An asparagine near the end of a helix on NIF3, the bacterial NGG1p interacting factor, offers a binder both its backbone and its side-chain amide for hydrogen bonding. Further along that helix, leucines and alanines form a nonpolar surface bordered by acidic residues.

The target sequence is: MYKLIFYVPIDACEIVKSAIFATGAGTLGNYSNCCWQVLGEAKFIPTGNANPYIGIANEPETVAEYRVEILCTELDIELAVAALLNTHPYEKPAFEVYHPEEKYFSLYTQAL

The starting design, a 78-residue minibinder, is: EERYRLRFRAKRAGSDDPNDKIEIELSIKPEEVDAYIERGELILANLAAAGGDSSDLRELFSAFLDAALEFKAELEAQ

Co-folded model of the target and the binder:
């Protein structure tokens, strides 16, 4: 099992999640479209040659974004990242993939 | 153990420029190719049934499916 973590502007959150869920990611036993998300602020300064989705070059920006977490199988994670990259409004979206301790996932999977 | 780099291109979702393509590379095990093909077929069927505008996602997963089928054909020719 893998954990996909990504950051997305509020306006794009549900569209990007929908694309990822279409791959089968976020299926947990009898539950589908499973995720965890938290609203926060992304802060950055686009530099002179940036072509930003939001903001003006060389000016500080604060953008409300969700940090979203979705559990994926090995099959899911590759397709989920493809959907994320295709649908995300940013050219280079911030995301991470973690591989949690497998022994605890085995117990969790059996309980479901 | 051996992983294959499966590469394909599709139009970026939401772009009005048909030449605005994104190149995607997946890392797959050859023994999993049938599972990836089955998943690609399921994704396309679900997108067709869901309604709404899914044309960009359908292009993405059609390109994936075509690449996976081509790789499977290469494996079978060995």
């Amino acid at each position: 099992m893998y954990k996909l973590i990504f950051y997305v502007p509020i306006d794009a959150c549900e569209i990007v999640k929908s694309a990822i869920f279409a791959t089968g990611a976020g299926t947990l036993g009898n539950y589908s479209n499973c995720c965890w998300q938290v609203l926060g602020e992304a802060k950055f300064i686009p530099t002179g040659n940036a072509n930003p989705y939001i903001g003006i070059a060389n000016e500080p920006e604060t953008v409300a974004e969700y940090r979203v977490e979705i559990l994926c199988t090995e099959l899911d994670i590759e397709l989920a990242v493809a959907a994320l990259l295709n649908t995300h409004p940013y050219e280079k979206p911030a995301f991470e993939v973690y591989h949690p301790e497998e022994k605890y996932f085995s117990l969790y999977t059996q309980a479901l | 153990e051996e992983r294959y780099r499966l590469r394909f291109r599709a139009k970026r979702a939401g772009s009005d420029d048909p030449n605005d393509k994104i190149e995607i590379e997946l890392s797959i095990k050859p023994e999993e190719v049938d599972a990836y093909i089955e998943r690609g077929e399921l994704i396309l069927a679900n997108l067709a049934a869901a309604g709404g505008d899914s044309s960009d996602l359908r292009e993405l997963f059609s390109a994936f499916l075509d690449a996976a089928l081509e790789f499977k054909a290469e494996l079978e020719a060995q």

All structures and outcomes here are computed, and none comes from a binding measurement.

That asparagine, the target's Asn86, hydrogen-bonds to the binder's backbone at Lys11 and Ala13. The binder's second strand and both helices cover the nonpolar surface, while its Arg3 and Lys29 pair with target Glu74 and its Arg39 with target Asp76. Each mutant is made from the best design so far and compared with it.

The first mutant, E32N/R39V, is predicted to impair binding. Binder Arg39, in the first helix, supplements its salt bridge by hydrogen-bonding to the backbone of target Thr23 and lying against Leu75 and Leu79. Valine keeps only the Leu79 contact, a loss that probably outweighs removing the binder's Glu32 charge from beside target Glu74.

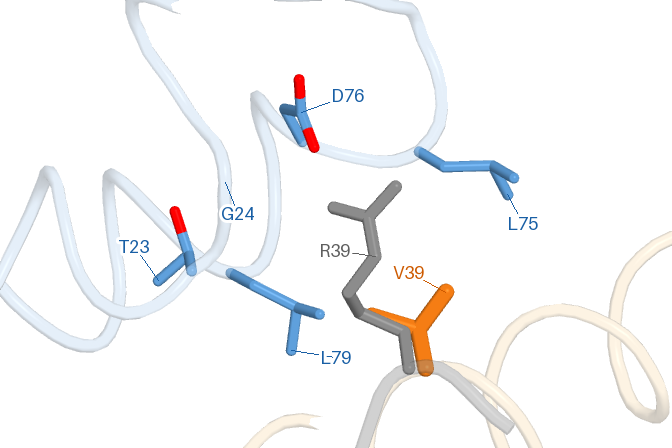
R39V is shown with the old side chain in gray, the new in orange, and target residues including Thr23, Asp76 and Leu79 in blue. In every panel, a dashed line is a polar contact in that particular model; the text counts only contacts that most of the models share.

The calculation disfavors S27D/L60Q. In the binder's second helix, Gln60 adds hydrogen bonds to target Ala82 and Asn86. On the second strand, however, Ser27's backbone hydrogen bond to target Glu78 disappears, and aspartate brings a like charge close, which may be the larger effect.

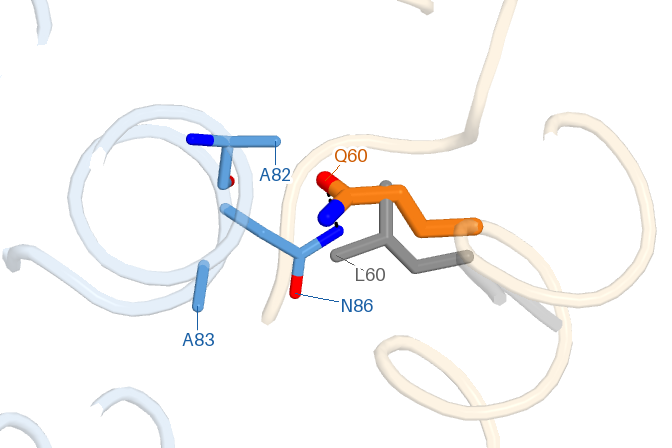
L60Q appears beside target Ala82, Ala83 and Asn86.

K11S/A13H leaves predicted binding essentially unchanged and is not carried forward. Both binder positions still hold target Asn86 through their backbones, which plausibly explains why these side chains can be exchanged. Elsewhere, binder Arg12 gains contact with target Glu91, while Ser27 loses its bond to target Glu78.

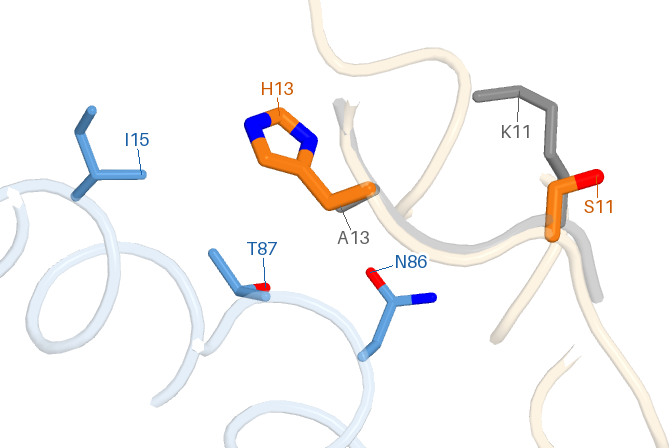
A13H and K11S are drawn with target Ile15, Asn86 and Thr87.

Y36K/L60F is predicted to diminish binding. The binder's Tyr36 rests on target Leu75 and Leu79; lysine hydrogen-bonds to the Leu75 backbone but leaves Leu79. Binder Phe60 extends onto target Ala82 and Ala83, apparently without making up for the missing tyrosine ring and a lost salt bridge from binder Arg3.

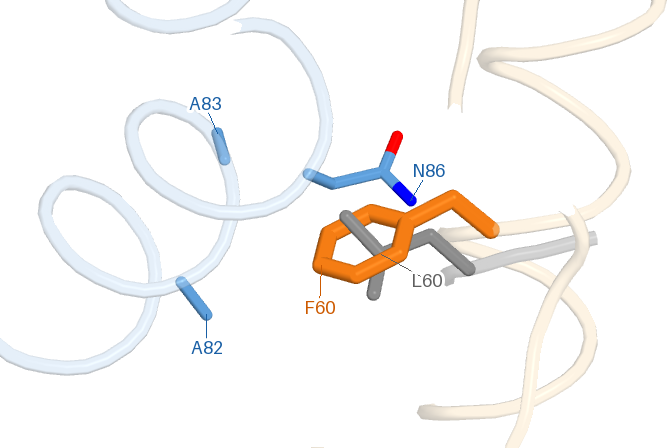
L60F faces target Ala82, Ala83 and Asn86.

A13R/A35F is strongly disfavored by the calculation. Binder Arg13 retains alanine's contacts, and Phe35 settles against target Leu75. The binder's Arg3 salt bridge and the contact of its Ile22 with target Leu85 are lost. Added bulk may shift the fit, though the contacts scarcely explain so large a penalty.

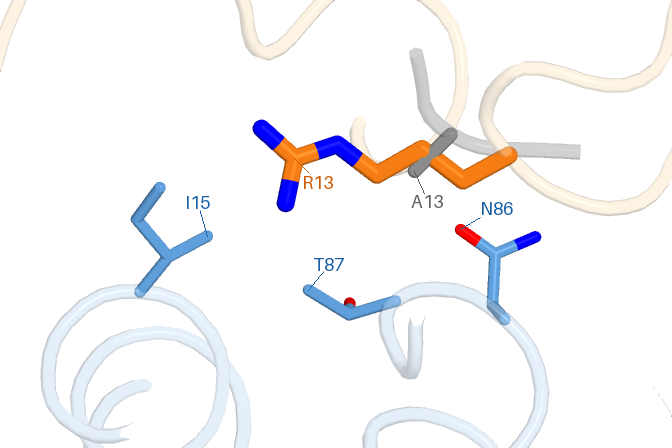
A13R is shown near target Ile15, Asn86 and Thr87.

S27K/R39N is predicted to impair binding severely. Lysine might seem a natural partner for target Glu78, but binder Lys27 only grazes it, and the backbone hydrogen bond is gone. The short, neutral Asn39 retains only target Leu75, surrendering Thr23, Asp76 and Leu79. Either loss could contribute.

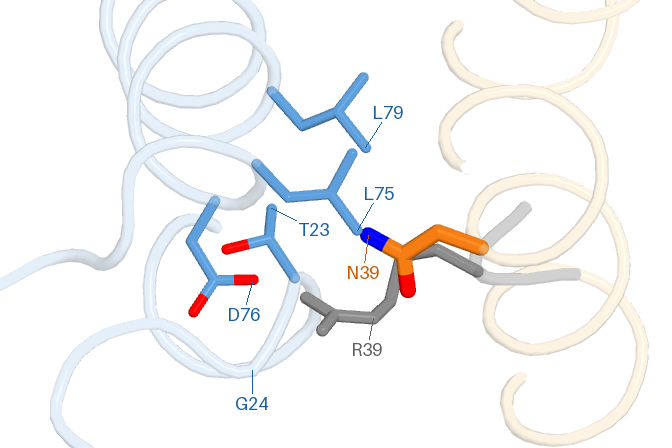
R39N is viewed against target Thr23, Leu75, Asp76 and Leu79.

With L57A/F64M, the prediction is diminished binding. Both mutations lie in the binder's second helix. Ala57 no longer reaches target Ala19, while Met64 still meets target Leu79, but with a flexible chain in place of a broad ring. Less complete nonpolar packing is a likely cause.

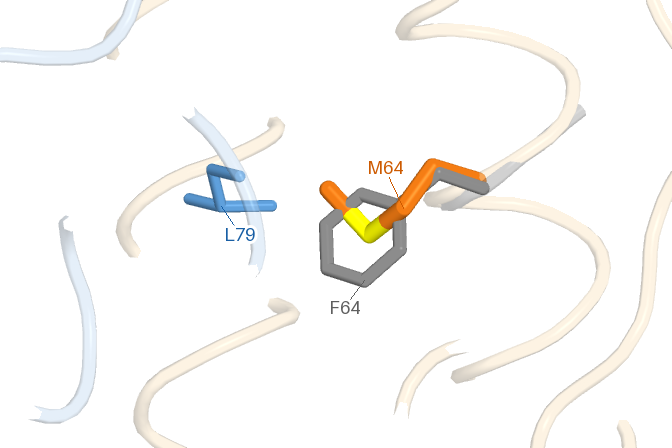
F64M sits beside target Leu79.

The calculation heavily disfavors A13P/Y36R. No reliable arrangement of the complex emerges, so the new contacts are unknown. Proline lacks an amide hydrogen and restricts the backbone, which could disrupt the binder loop's pairing with target Asn86. Arginine also introduces charge where binder Tyr36 covered the target's leucines.

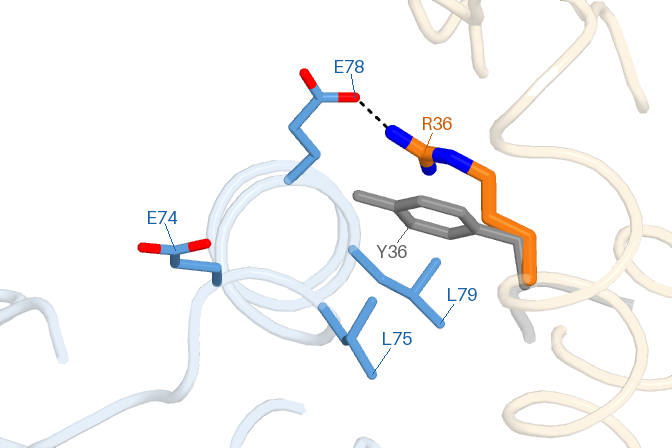
Y36R is drawn with target Glu74, Leu75, Glu78 and Leu79.

R3E/S27L is predicted to impair binding. Reversing the charge at binder position 3 removes its salt bridge to target Glu74. Leu27, like aspartate and lysine before it, loses the bond to target Glu78, suggesting that a side chain can matter even when the backbone makes the contact.

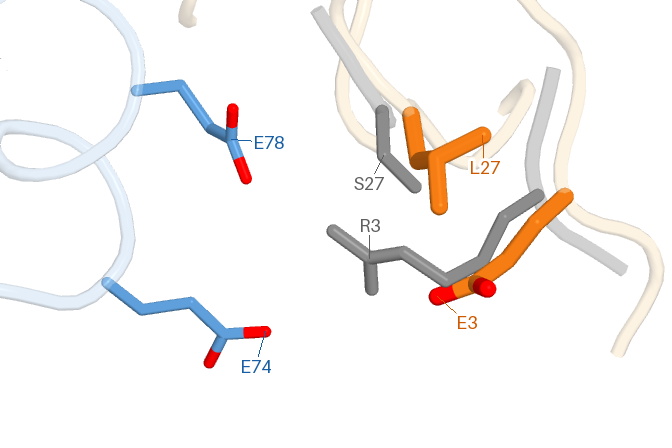
S27L and R3E appear with target Glu74 and Glu78.

E32R/F61H is predicted to improve binding, and this mutant becomes the best design so far. In the binder's first helix, Arg32 replaces a repulsion from target Glu74 with a salt bridge. His61 only brushes target Thr23 and Leu79, which phenylalanine had covered, while binder Leu60 gains target Ala83. The charge reversal is the more plausible benefit, although neither mutation is tested alone.

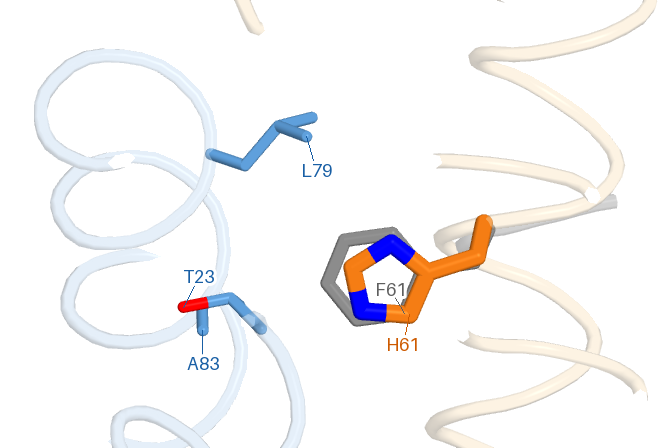
F61H is shown among target Thr23, Leu79 and Ala83.

Added to that design, L26M/E31S is predicted to boost binding, and both mutations are carried forward. On the binder's second strand, Met26 keeps leucine's contact with target Glu78 and also reaches Leu79, as a longer, unbranched chain can. Binder position 31 makes no lasting contact in either form, and Ala35 slips off target Leu75. The gain may therefore come from methionine, though removing a negative charge could also help against an acidic site.

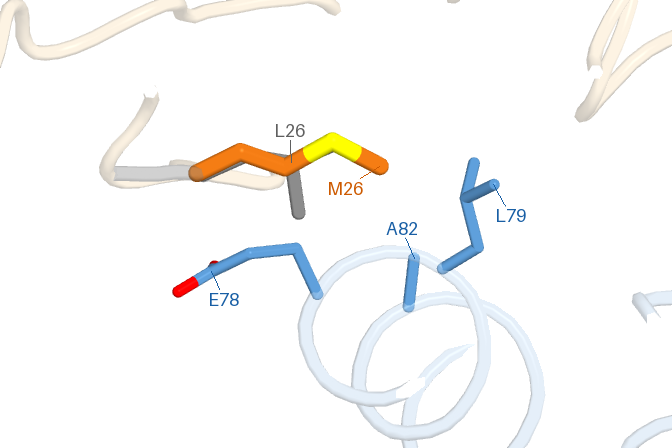
L26M lies alongside target Glu78, Leu79 and Ala82.

Against this new best design so far, Y36F/D56N is disfavored by the calculation. Binder Phe36 keeps target Leu75 and adds Glu78, while position 56 remains at the fringe of target Asn86. Binder Lys29 loses its salt bridge to target Glu74, a possible cause that the contacts do not tie to either mutation.

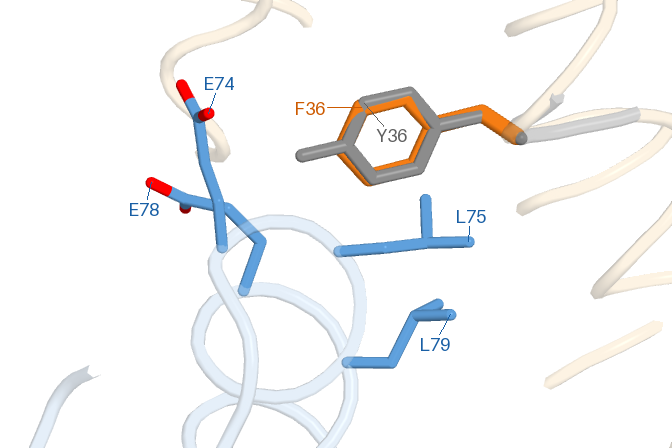
Y36F is seen with target Glu74, Leu75, Glu78 and Leu79.

A13K/R39M is predicted to diminish binding sharply, and the binder cannot be placed with confidence. Methionine resembles arginine's nonpolar stem but lacks the charged tip that engaged target Asp76 and the Thr23 backbone. That loss is a likely cause, although lysine in the binder's loop may share responsibility.

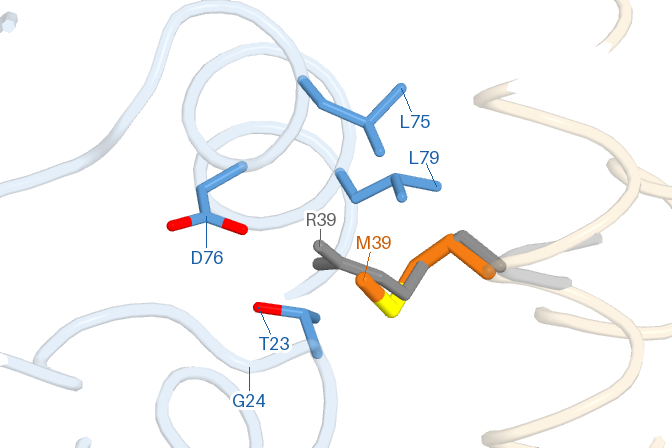
R39M, overlaid on the earlier design's pose, is shown with target Thr23, Leu75, Asp76 and Leu79.

For K29N/R39Y, the prediction is greatly impaired binding, again without a dependable model of the complex. The mutations remove the binder's positive charges that paired with target Glu74 and Asp76, respectively. A rigid, neutral tyrosine presumably cannot reproduce arginine's combination of reach and charge.

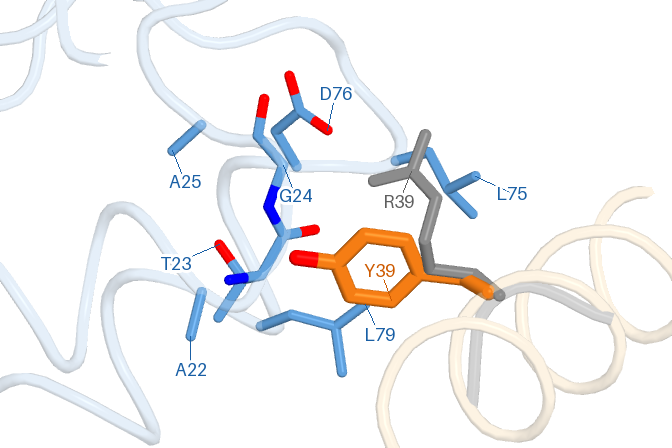
R39Y, superimposed on the earlier design's pose, appears with target Thr23, Leu75, Asp76 and Leu79.

The calculation strongly disfavors K11N/L47F. Binder Asn11 preserves the backbone bond to target Asn86, and Phe47 presses on target Ala22, which leucine hardly reached. These contacts do not explain the result; strain in the binder's own fold is one possibility.

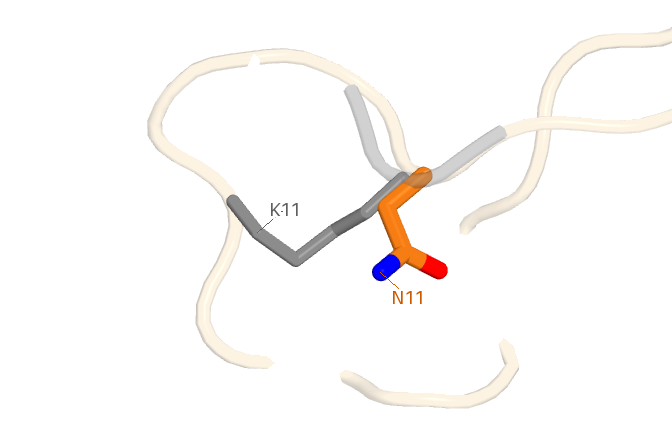
K11N is shown with no target residue near enough to draw.

A13G/I24A is predicted to impair binding greatly. Binder Gly13 keeps the backbone hydrogen bond but loses alanine's packing against target Asn86 and Thr87, and Ala24 scarcely reaches target Ala82. Farther away, binder Ser27 releases target Glu78, Lys29 and Arg32 release target Glu74, and binder Asp20 approaches the like charge of target Glu91. Trimming these side chains may let the whole binder shift.

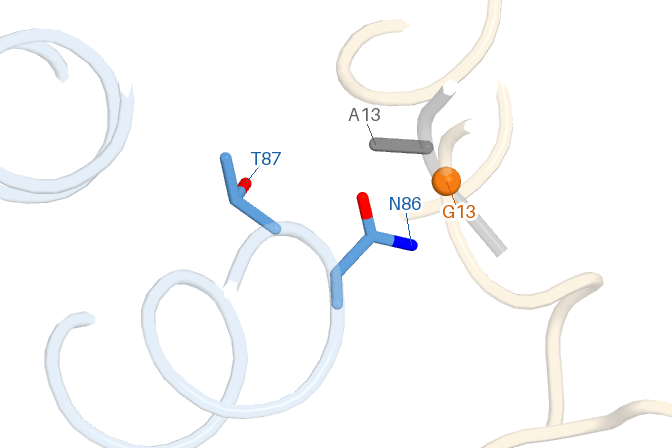
A13G is drawn next to target Asn86 and Thr87.

The best design overall carries L26M/E31S/E32R/F61H. It is favored over the start by the calculation, and its interface is modelled with confidence.

Its sequence is: EERYRLRFRAKRAGSDDPNDKIEIEMSIKPSRVDAYIERGELILANLAAAGGDSSDLRELHSAFLDAALEFKAELEAQ

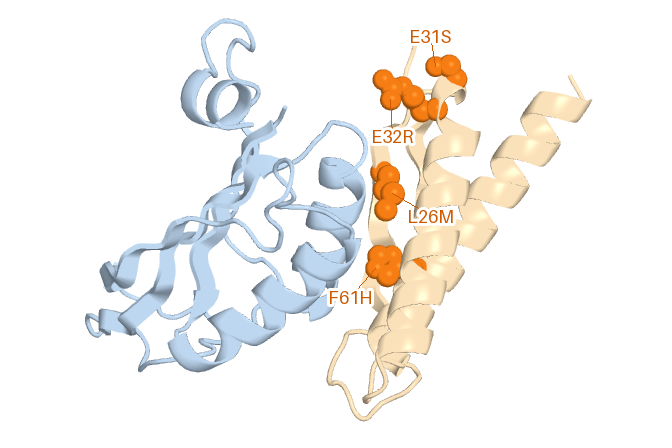
The final complex has the target in pale blue and the binder in pale orange, with orange spheres marking the side chains changed from the start.

The predictions favor a binder that meets this target's acidic border with positive charge: Arg3, Lys29 and Arg32 around target Glu74, and especially Arg39, which links target Asp76, the Thr23 backbone and the neighboring leucines. They also favor nonpolar cover, with binder Met26 and Phe64 on target Leu79, Tyr36 on Leu75, Ile24 on Ala82, Leu57 on Ala19 and Leu60 on Ala83. Backbone hydrogen bonds complete the interface, from binder positions 11 and 13 to target Asn86 and from Ser27 to target Glu78.

Because the mutations come in pairs, the cautions for single positions are inferences. The predictions argue against replacing the binder's Arg39, Tyr36 or Ser27, setting acids beside the target's glutamates, shrinking the nonpolar contacts, or putting proline or glycine at binder position 13. Nor do they reward bulk for its own sake: phenylalanine at binder position 35, 47 or 60 adds packing, yet each belongs to a disfavored mutant.